Interviewer: The target is the RNase P modulator RnpM from Ezakiella, with this sequence: MTKTKKEVLRTCIVCRKQFLKEDLIRVVRTADSLVVVDNTGKINGRGAYISKNEDVINDKNLRFRIQNALKVKFSDEEFEKLLSDIKEGAMLE

The starting design is a 65-residue minibinder: NSPEREEALRRLRRRLMRIARRIMRRLKRRVERLVPSPRLQRIIIREIARILVRIVDRIVEAAAQ

Folding the sequences together gives this model.
Amino acid sequence: MTKTKKEVLRTCIVCRKQFLKEDLIRVVRTADSLVVVDNTGKINGRGAYISKNEDVINDKNLRFRIQNALKVKFSDEEFEKLLSDIKEGAMLE
Amino acid sequence: NSPEREEALRRLRRRLMRIARRIMRRLKRRVERLVPSPRLQRIIIREIARILVRIVDRIVEAAAQ
């Protein structure tokens, strides 16, 4: 039994590689079926994790991968806002 | 429109994002020292990040034209 904080790994829904949870962008579907970027890790709901890698964030299939992971469907406007928030999250280390 | 041009634009975006992240790290440290309110710190840092993303997107868009 160790006293150190354990590293928590999550799989990026786009590139399928594992990263530390803190190095990923969490997108969460809330109970109200709103999809938001969770910068705190504390928002309750189904989450999907996305690498901060530019090729991942700009992947043409990103929208569909998020929709499948969270069981939601976006309008174009909803996805564009979400993508903007994802890009902001990738800027913040 | 060619695969080579698309790859060059992707490389440009990656390089610009590396620069922007370096700028973001330096500014974040300064904001954290200069701004006493944690709430105001978060607002300022988020707005800077939004601006930097917008600048990168505009440069890449301009290069694509």

Where do they meet?

Designer: Two binder helices surround the target's M91 and L92. The first contributes M17, A20 and M24, and the second A49 and L52. Around this hydrophobic patch, the binder forms salt bridges with the target's E54, D55, K87, E88 and E93. All structures and effects on binding here are computed, not measured.

Interviewer: The first candidate changes R to A at position 14 and M to V at position 24. Binder R14 pairs with target D55, and M24 rests against target M91 and L92. Is predicted binding better, worse or the same?

Designer: Worse. The binder cannot be placed reliably, so I can only infer that losing the salt bridge, shortening a hydrophobic side chain, or both are costly.

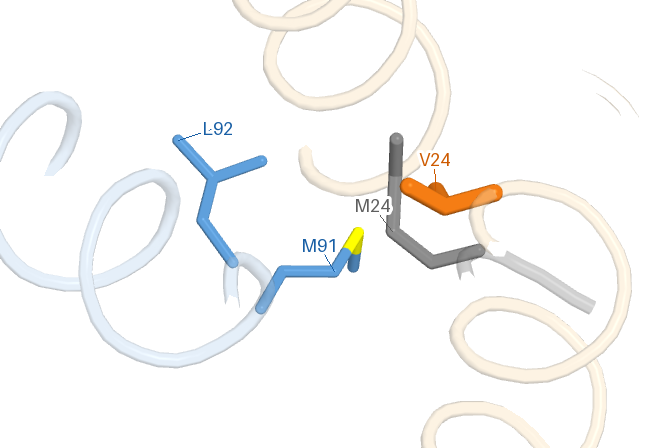
M to V at binder position 24 beside target M91 and L92, with the old side chain gray, the new one orange and target residues blue. Only one of the repeated predictions is pictured each time, with dashes for its possible hydrogen bonds; only those that persist from model to model count as bonds in the text.

Interviewer: Suppose I introduce R to Y at position 14 and I to W at position 45. R14 pairs with target D55, while I45 only grazes target L92. What happens to binding?

Designer: It is predicted to fall sharply, with no dependable bound structure. Tyrosine lacks arginine's charge, and tryptophan may crowd the patch's edge.

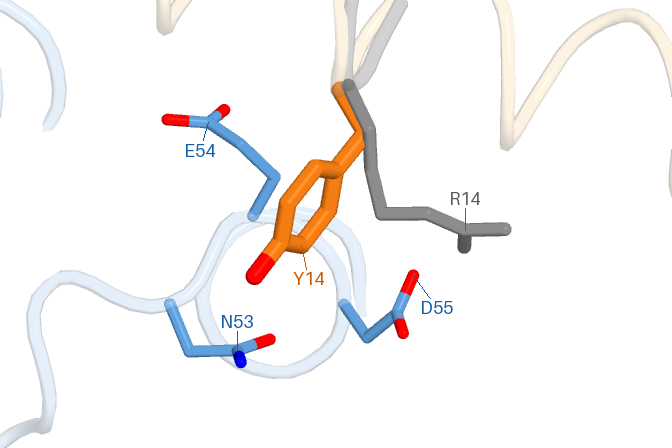
R to Y at position 14, overlaid on the earlier pose, near target N53, E54 and D55.

Interviewer: Take R to E at position 10, R to W at position 25 and D to S at position 57. R10 brushes target D55, while R25 and D57 pair with target E93 and K87, respectively. A stronger binder or a weaker one?

Designer: A much weaker one, by prediction. Its placement is uncertain, but removing two salt bridges and putting an acid near target D55 could each hurt.

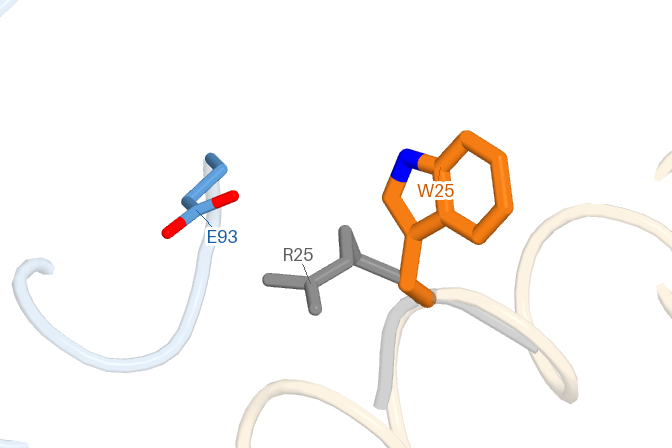
R to W at position 25, overlaid on the earlier pose, near target E93.

Interviewer: Now M to A at position 17 and M to L at position 24. M17 touches target E54 and M91, and M24 touches target M91 and L92. Is binding increased, decreased or unchanged?

Designer: Increased in the prediction, so this becomes the parent sequence, on which new candidates build. A17 still touches target E54, and L24 covers target M91 and L92. Binder R13 gains a hydrogen bond to target N58 and R14 settles against target D55, though L52 leaves target M91. Both new residues favor helices, and the smaller alanine may let the first helix sit closer.

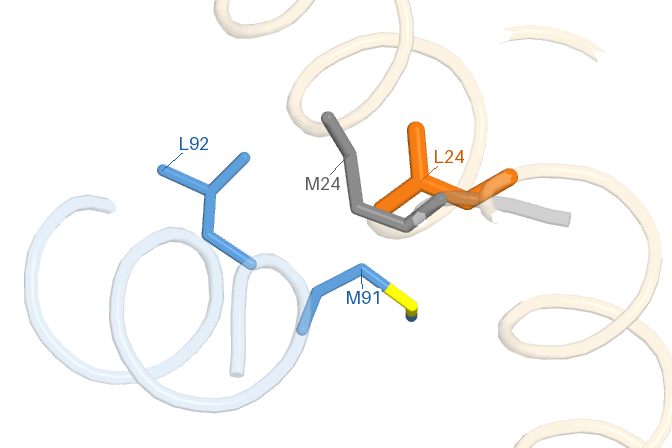
M to L at position 24 beside target M91 and L92.

Interviewer: What about R to Y at position 14 with R to V at position 46? These arginines form salt bridges with target D55 and E88, respectively. Better, worse or the same as the parent sequence?

Designer: Far worse for predicted binding. No trustworthy complex emerges, plausibly because two target acids lose their positive partners.

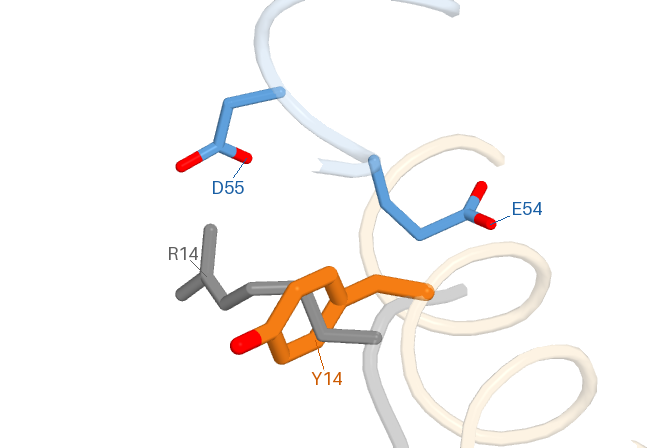
R to Y at position 14 near target E54 and D55.

Interviewer: Say I introduce R to D at position 13 and R to G at position 14. R13 hydrogen-bonds to target N58 but lies near the target's positive K87, and R14 pairs with target D55. What happens?

Designer: Expected binding drops steeply, and the pose is unresolved. Any relief of repulsion seems outweighed by lost polar contacts or by glycine loosening the helix.

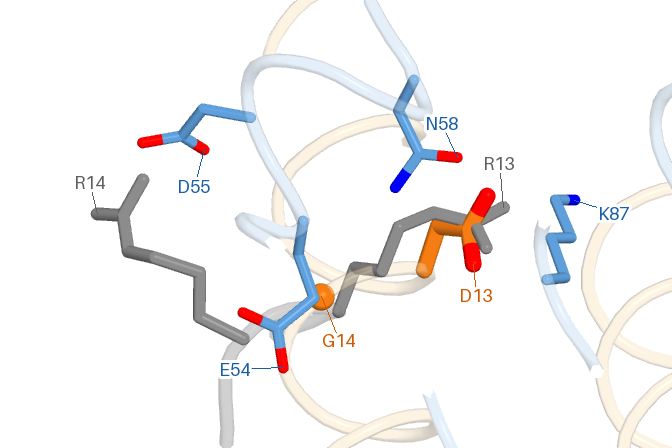
R to D at position 13 and R to G at position 14, with target E54, D55, N58 and K87.

Interviewer: Consider R to Y at position 13 and R to H at position 21. R13 contacts target N58, and R21 pairs with target E54. Stronger or weaker?

Designer: Much weaker, as modelled, with no reliable contacts to inspect. These rings probably cannot reproduce arginine's flexible reach and charge.

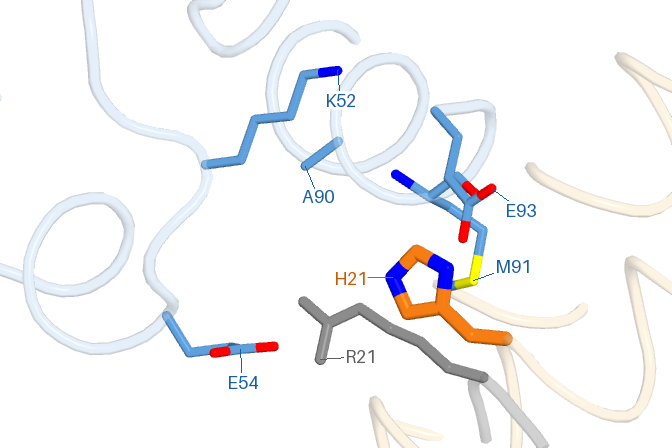
R to H at position 21 among target K52, E54, A90, M91 and E93.

Interviewer: How would you classify A to L at position 49 with D to E at position 57? A49 sits against target M91 and L92, and D57 pairs with target K87.

Designer: Predicted binding is greatly decreased, and the binder finds no convincing position. Leucine may be too large there, or the longer acid may fit its salt bridge poorly.

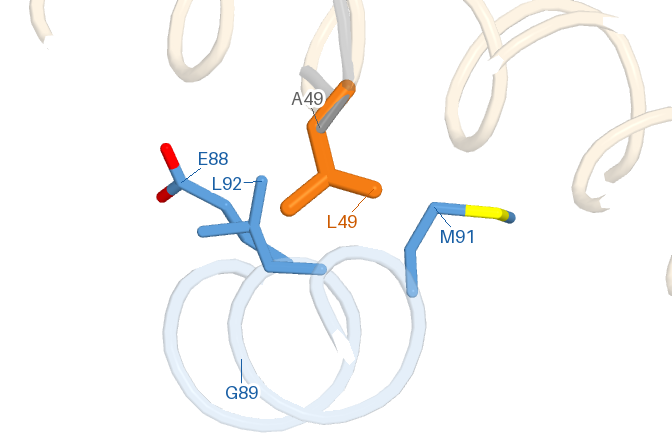
A to L at position 49, overlaid on the earlier pose, with target E88, G89, M91 and L92.

Interviewer: Next are R to K at position 21 and E to D at position 61. R21 pairs with target E54, while E61 has no consistent target contact. Better, worse or the same?

Designer: Better in predicted binding, and both mutations join the parent sequence. K21 lies against target M91, while D61 also lacks a steady partner. Lysine's slimmer end may suit the patch's edge, although the two mutations' effects cannot be separated.

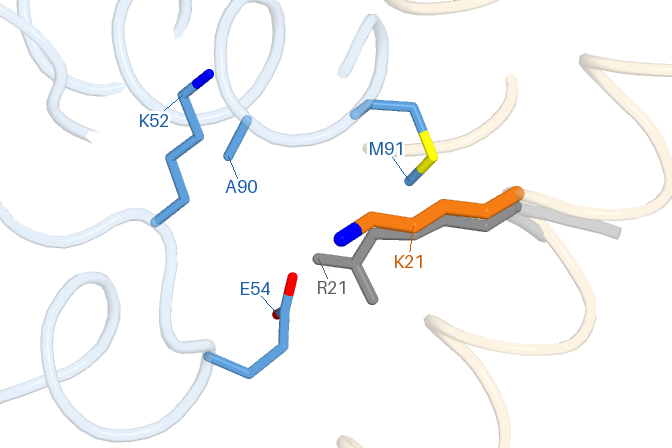
R to K at position 21 with target K52, E54, A90 and M91.

Interviewer: What happens with R to E at position 10 and L to Q at position 24? R10 skims target D55, and L24 covers target M91 and L92.

Designer: Computed binding decreases sharply. E10 makes no lasting contact, Q24 keeps target M91 but loses L92, and binder V53 loses its contact with target M91. A polar amide probably covers this patch poorly, and the added acid may also be repelled.

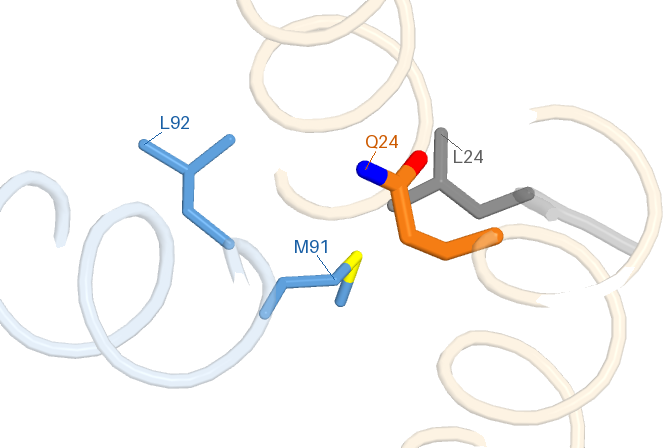
L to Q at position 24 beside target M91 and L92.

Interviewer: Pair R to E at position 10 with K to I at position 21 instead. R10 grazes target D55, and K21 leans on target M91. Stronger or weaker?

Designer: Far weaker, in the prediction, and without a clear pose. Both mutations make the binder less positive near an acidic surface, which may be the cost.

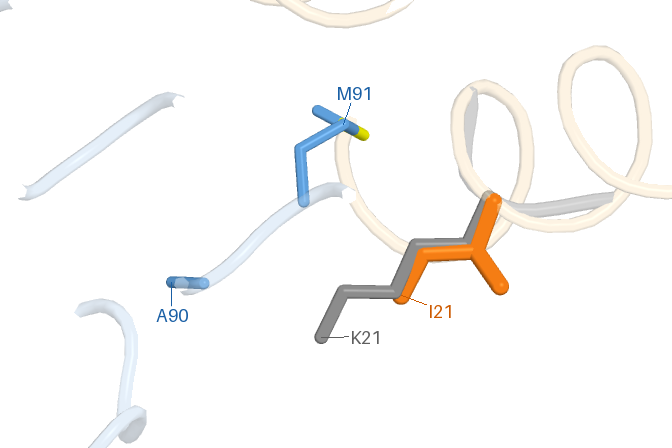
K to I at position 21, overlaid on the earlier pose, near target A90 and M91.

Interviewer: Classify A to I at position 17, K to R at position 21 and L to F at position 24. On the target, A17 touches E54, K21 touches M91, and L24 touches M91 and L92.

Designer: Modelled binding is greatly decreased. I17 and F24 keep the same partners, and R21 hydrogen-bonds to the backbone of target A90, but binder A20 loses target M91. The added bulk may hold the helix away.

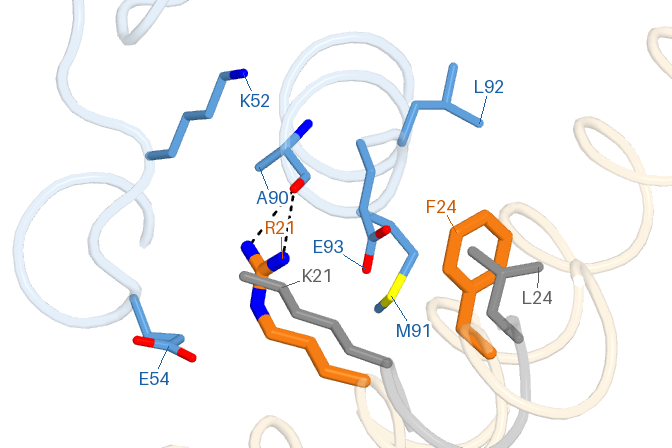
K to R at position 21 and L to F at position 24, with target K52, E54, A90, M91, L92 and E93.

Interviewer: Try R to I at positions 14 and 46, with A to V at position 49. R14 pairs with target D55, R46 touches target E88, and A49 meets target M91 and L92. Better, worse or the same?

Designer: Far worse for expected binding, despite some new contacts. I14 touches target E54 and D55, binder V49 and V53 add target E88, and K21 pairs with target E54. However, I46 has no stable contact, and L24 loses target L92. The extra packing apparently cannot replace the lost charges and coverage.

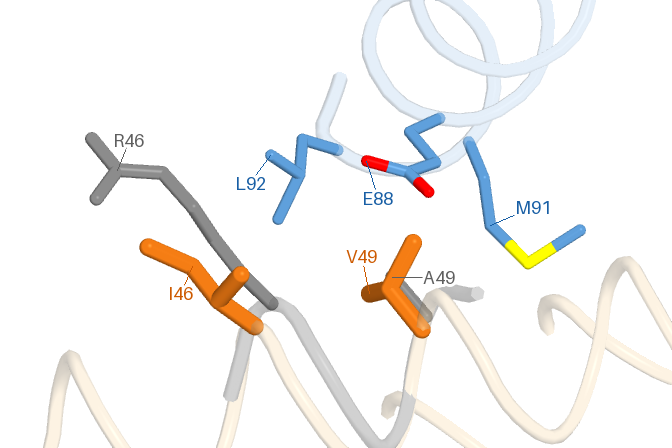
A to V at position 49 and R to I at position 46, with target E88, M91 and L92.

Interviewer: If I introduce R to K at position 10 and E to K at position 32, what happens? R10 only just reaches target D55, and E32 has no regular partner on the target.

Designer: Predicted binding stays about the same, so the parent sequence stands. K10 still brushes target D55, and K32 makes no steady contact. Lysine may be an adequate stand-in at this edge.

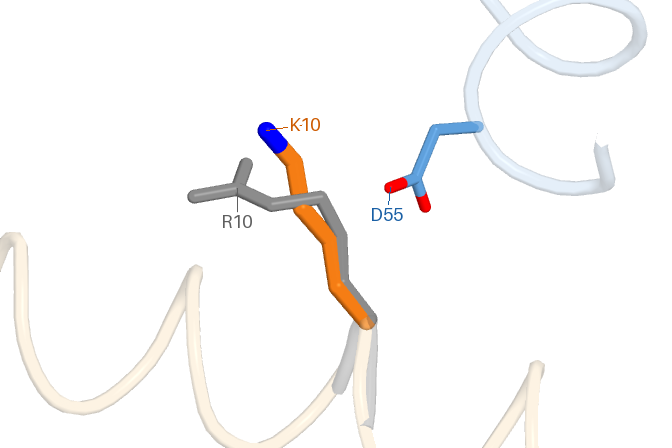
R to K at position 10 near target D55.

Interviewer: Take R to E at position 14 and R to Y at position 46, where the arginines contact target D55 and E88, respectively. Stronger or weaker?

Designer: Much weaker, as computed. The bound arrangement is uncertain, but glutamate would likely repel target D55, and tyrosine offers target E88 no opposite charge.

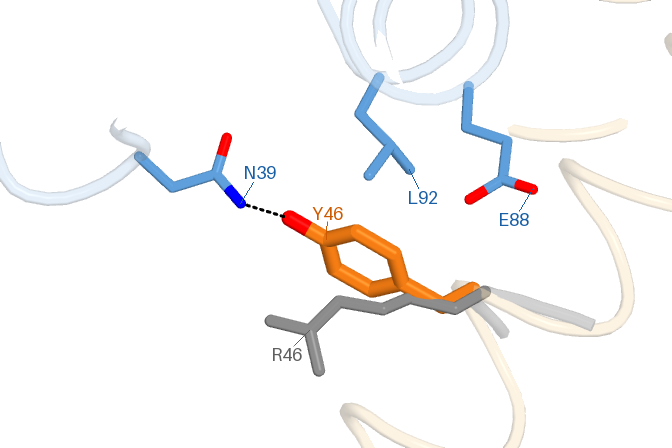
R to Y at position 46 with target N39, E88 and L92.

Interviewer: Consider A to M at position 20, E to R at position 47 and L to F at position 52. A20 and L52 both touch target M91 in the current parent sequence, while E47 has no steady target contact. Increased, decreased or unchanged?

Designer: Predicted binding is increased, and all three mutations are kept. M20 and F52 both contact target M91, perhaps enclosing it more fully from the two helices. R47 gains no consistent partner, though its charge might help at a distance. No single mutation can take the credit.

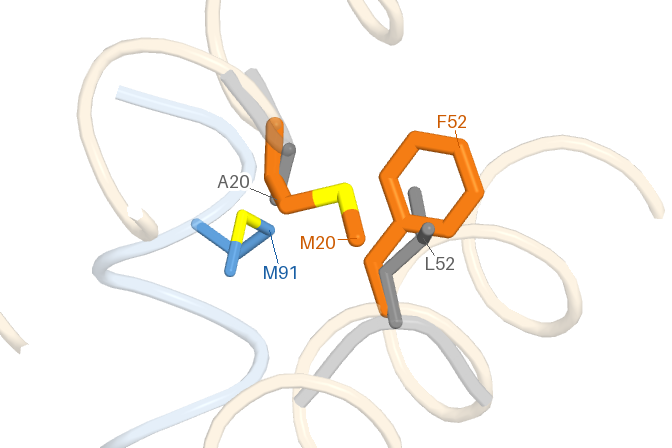
A to M at position 20 and L to F at position 52 beside target M91.

Interviewer: Which design is best overall?

Designer: That one, which is predicted to bind far better than the start and has a confidently modelled interface. It carries A17, M20, K21, L24, R47, F52 and D61: NSPEREEALRRLRRRLARIMKRILRRLKRRVERLVPSPRLQRIIIRRIARIFVRIVDRIVDAAAQ

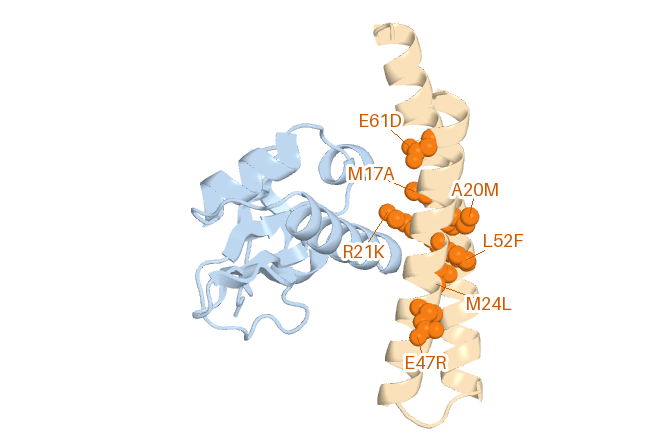
The final complex, with the target pale blue, the binder pale orange and side chains that differ from the start as orange spheres.

Interviewer: So what does this target want from a binder?

Designer: The predictions favor a fitted hydrophobic pocket for target M91, lined by binder M20, L24, A49, F52 and V53, with L24 and A49 also covering target L92. Larger residues appear welcome at positions 20 and 52, while alanine is favored at 17 and 49.

Around the pocket, they favor complementary polar side chains. Binder R14, K21 and R46 pair with target D55, E54 and E88, respectively. Binder D57 pairs with target K87, and R13 hydrogen-bonds to target N58.

They disfavor replacing those arginines, adding acids at positions 10, 13 or 14, enlarging 17 or 49, and putting a polar, shorter or aromatic residue at 24. Because every candidate combines mutations, each of these preferences remains an inference.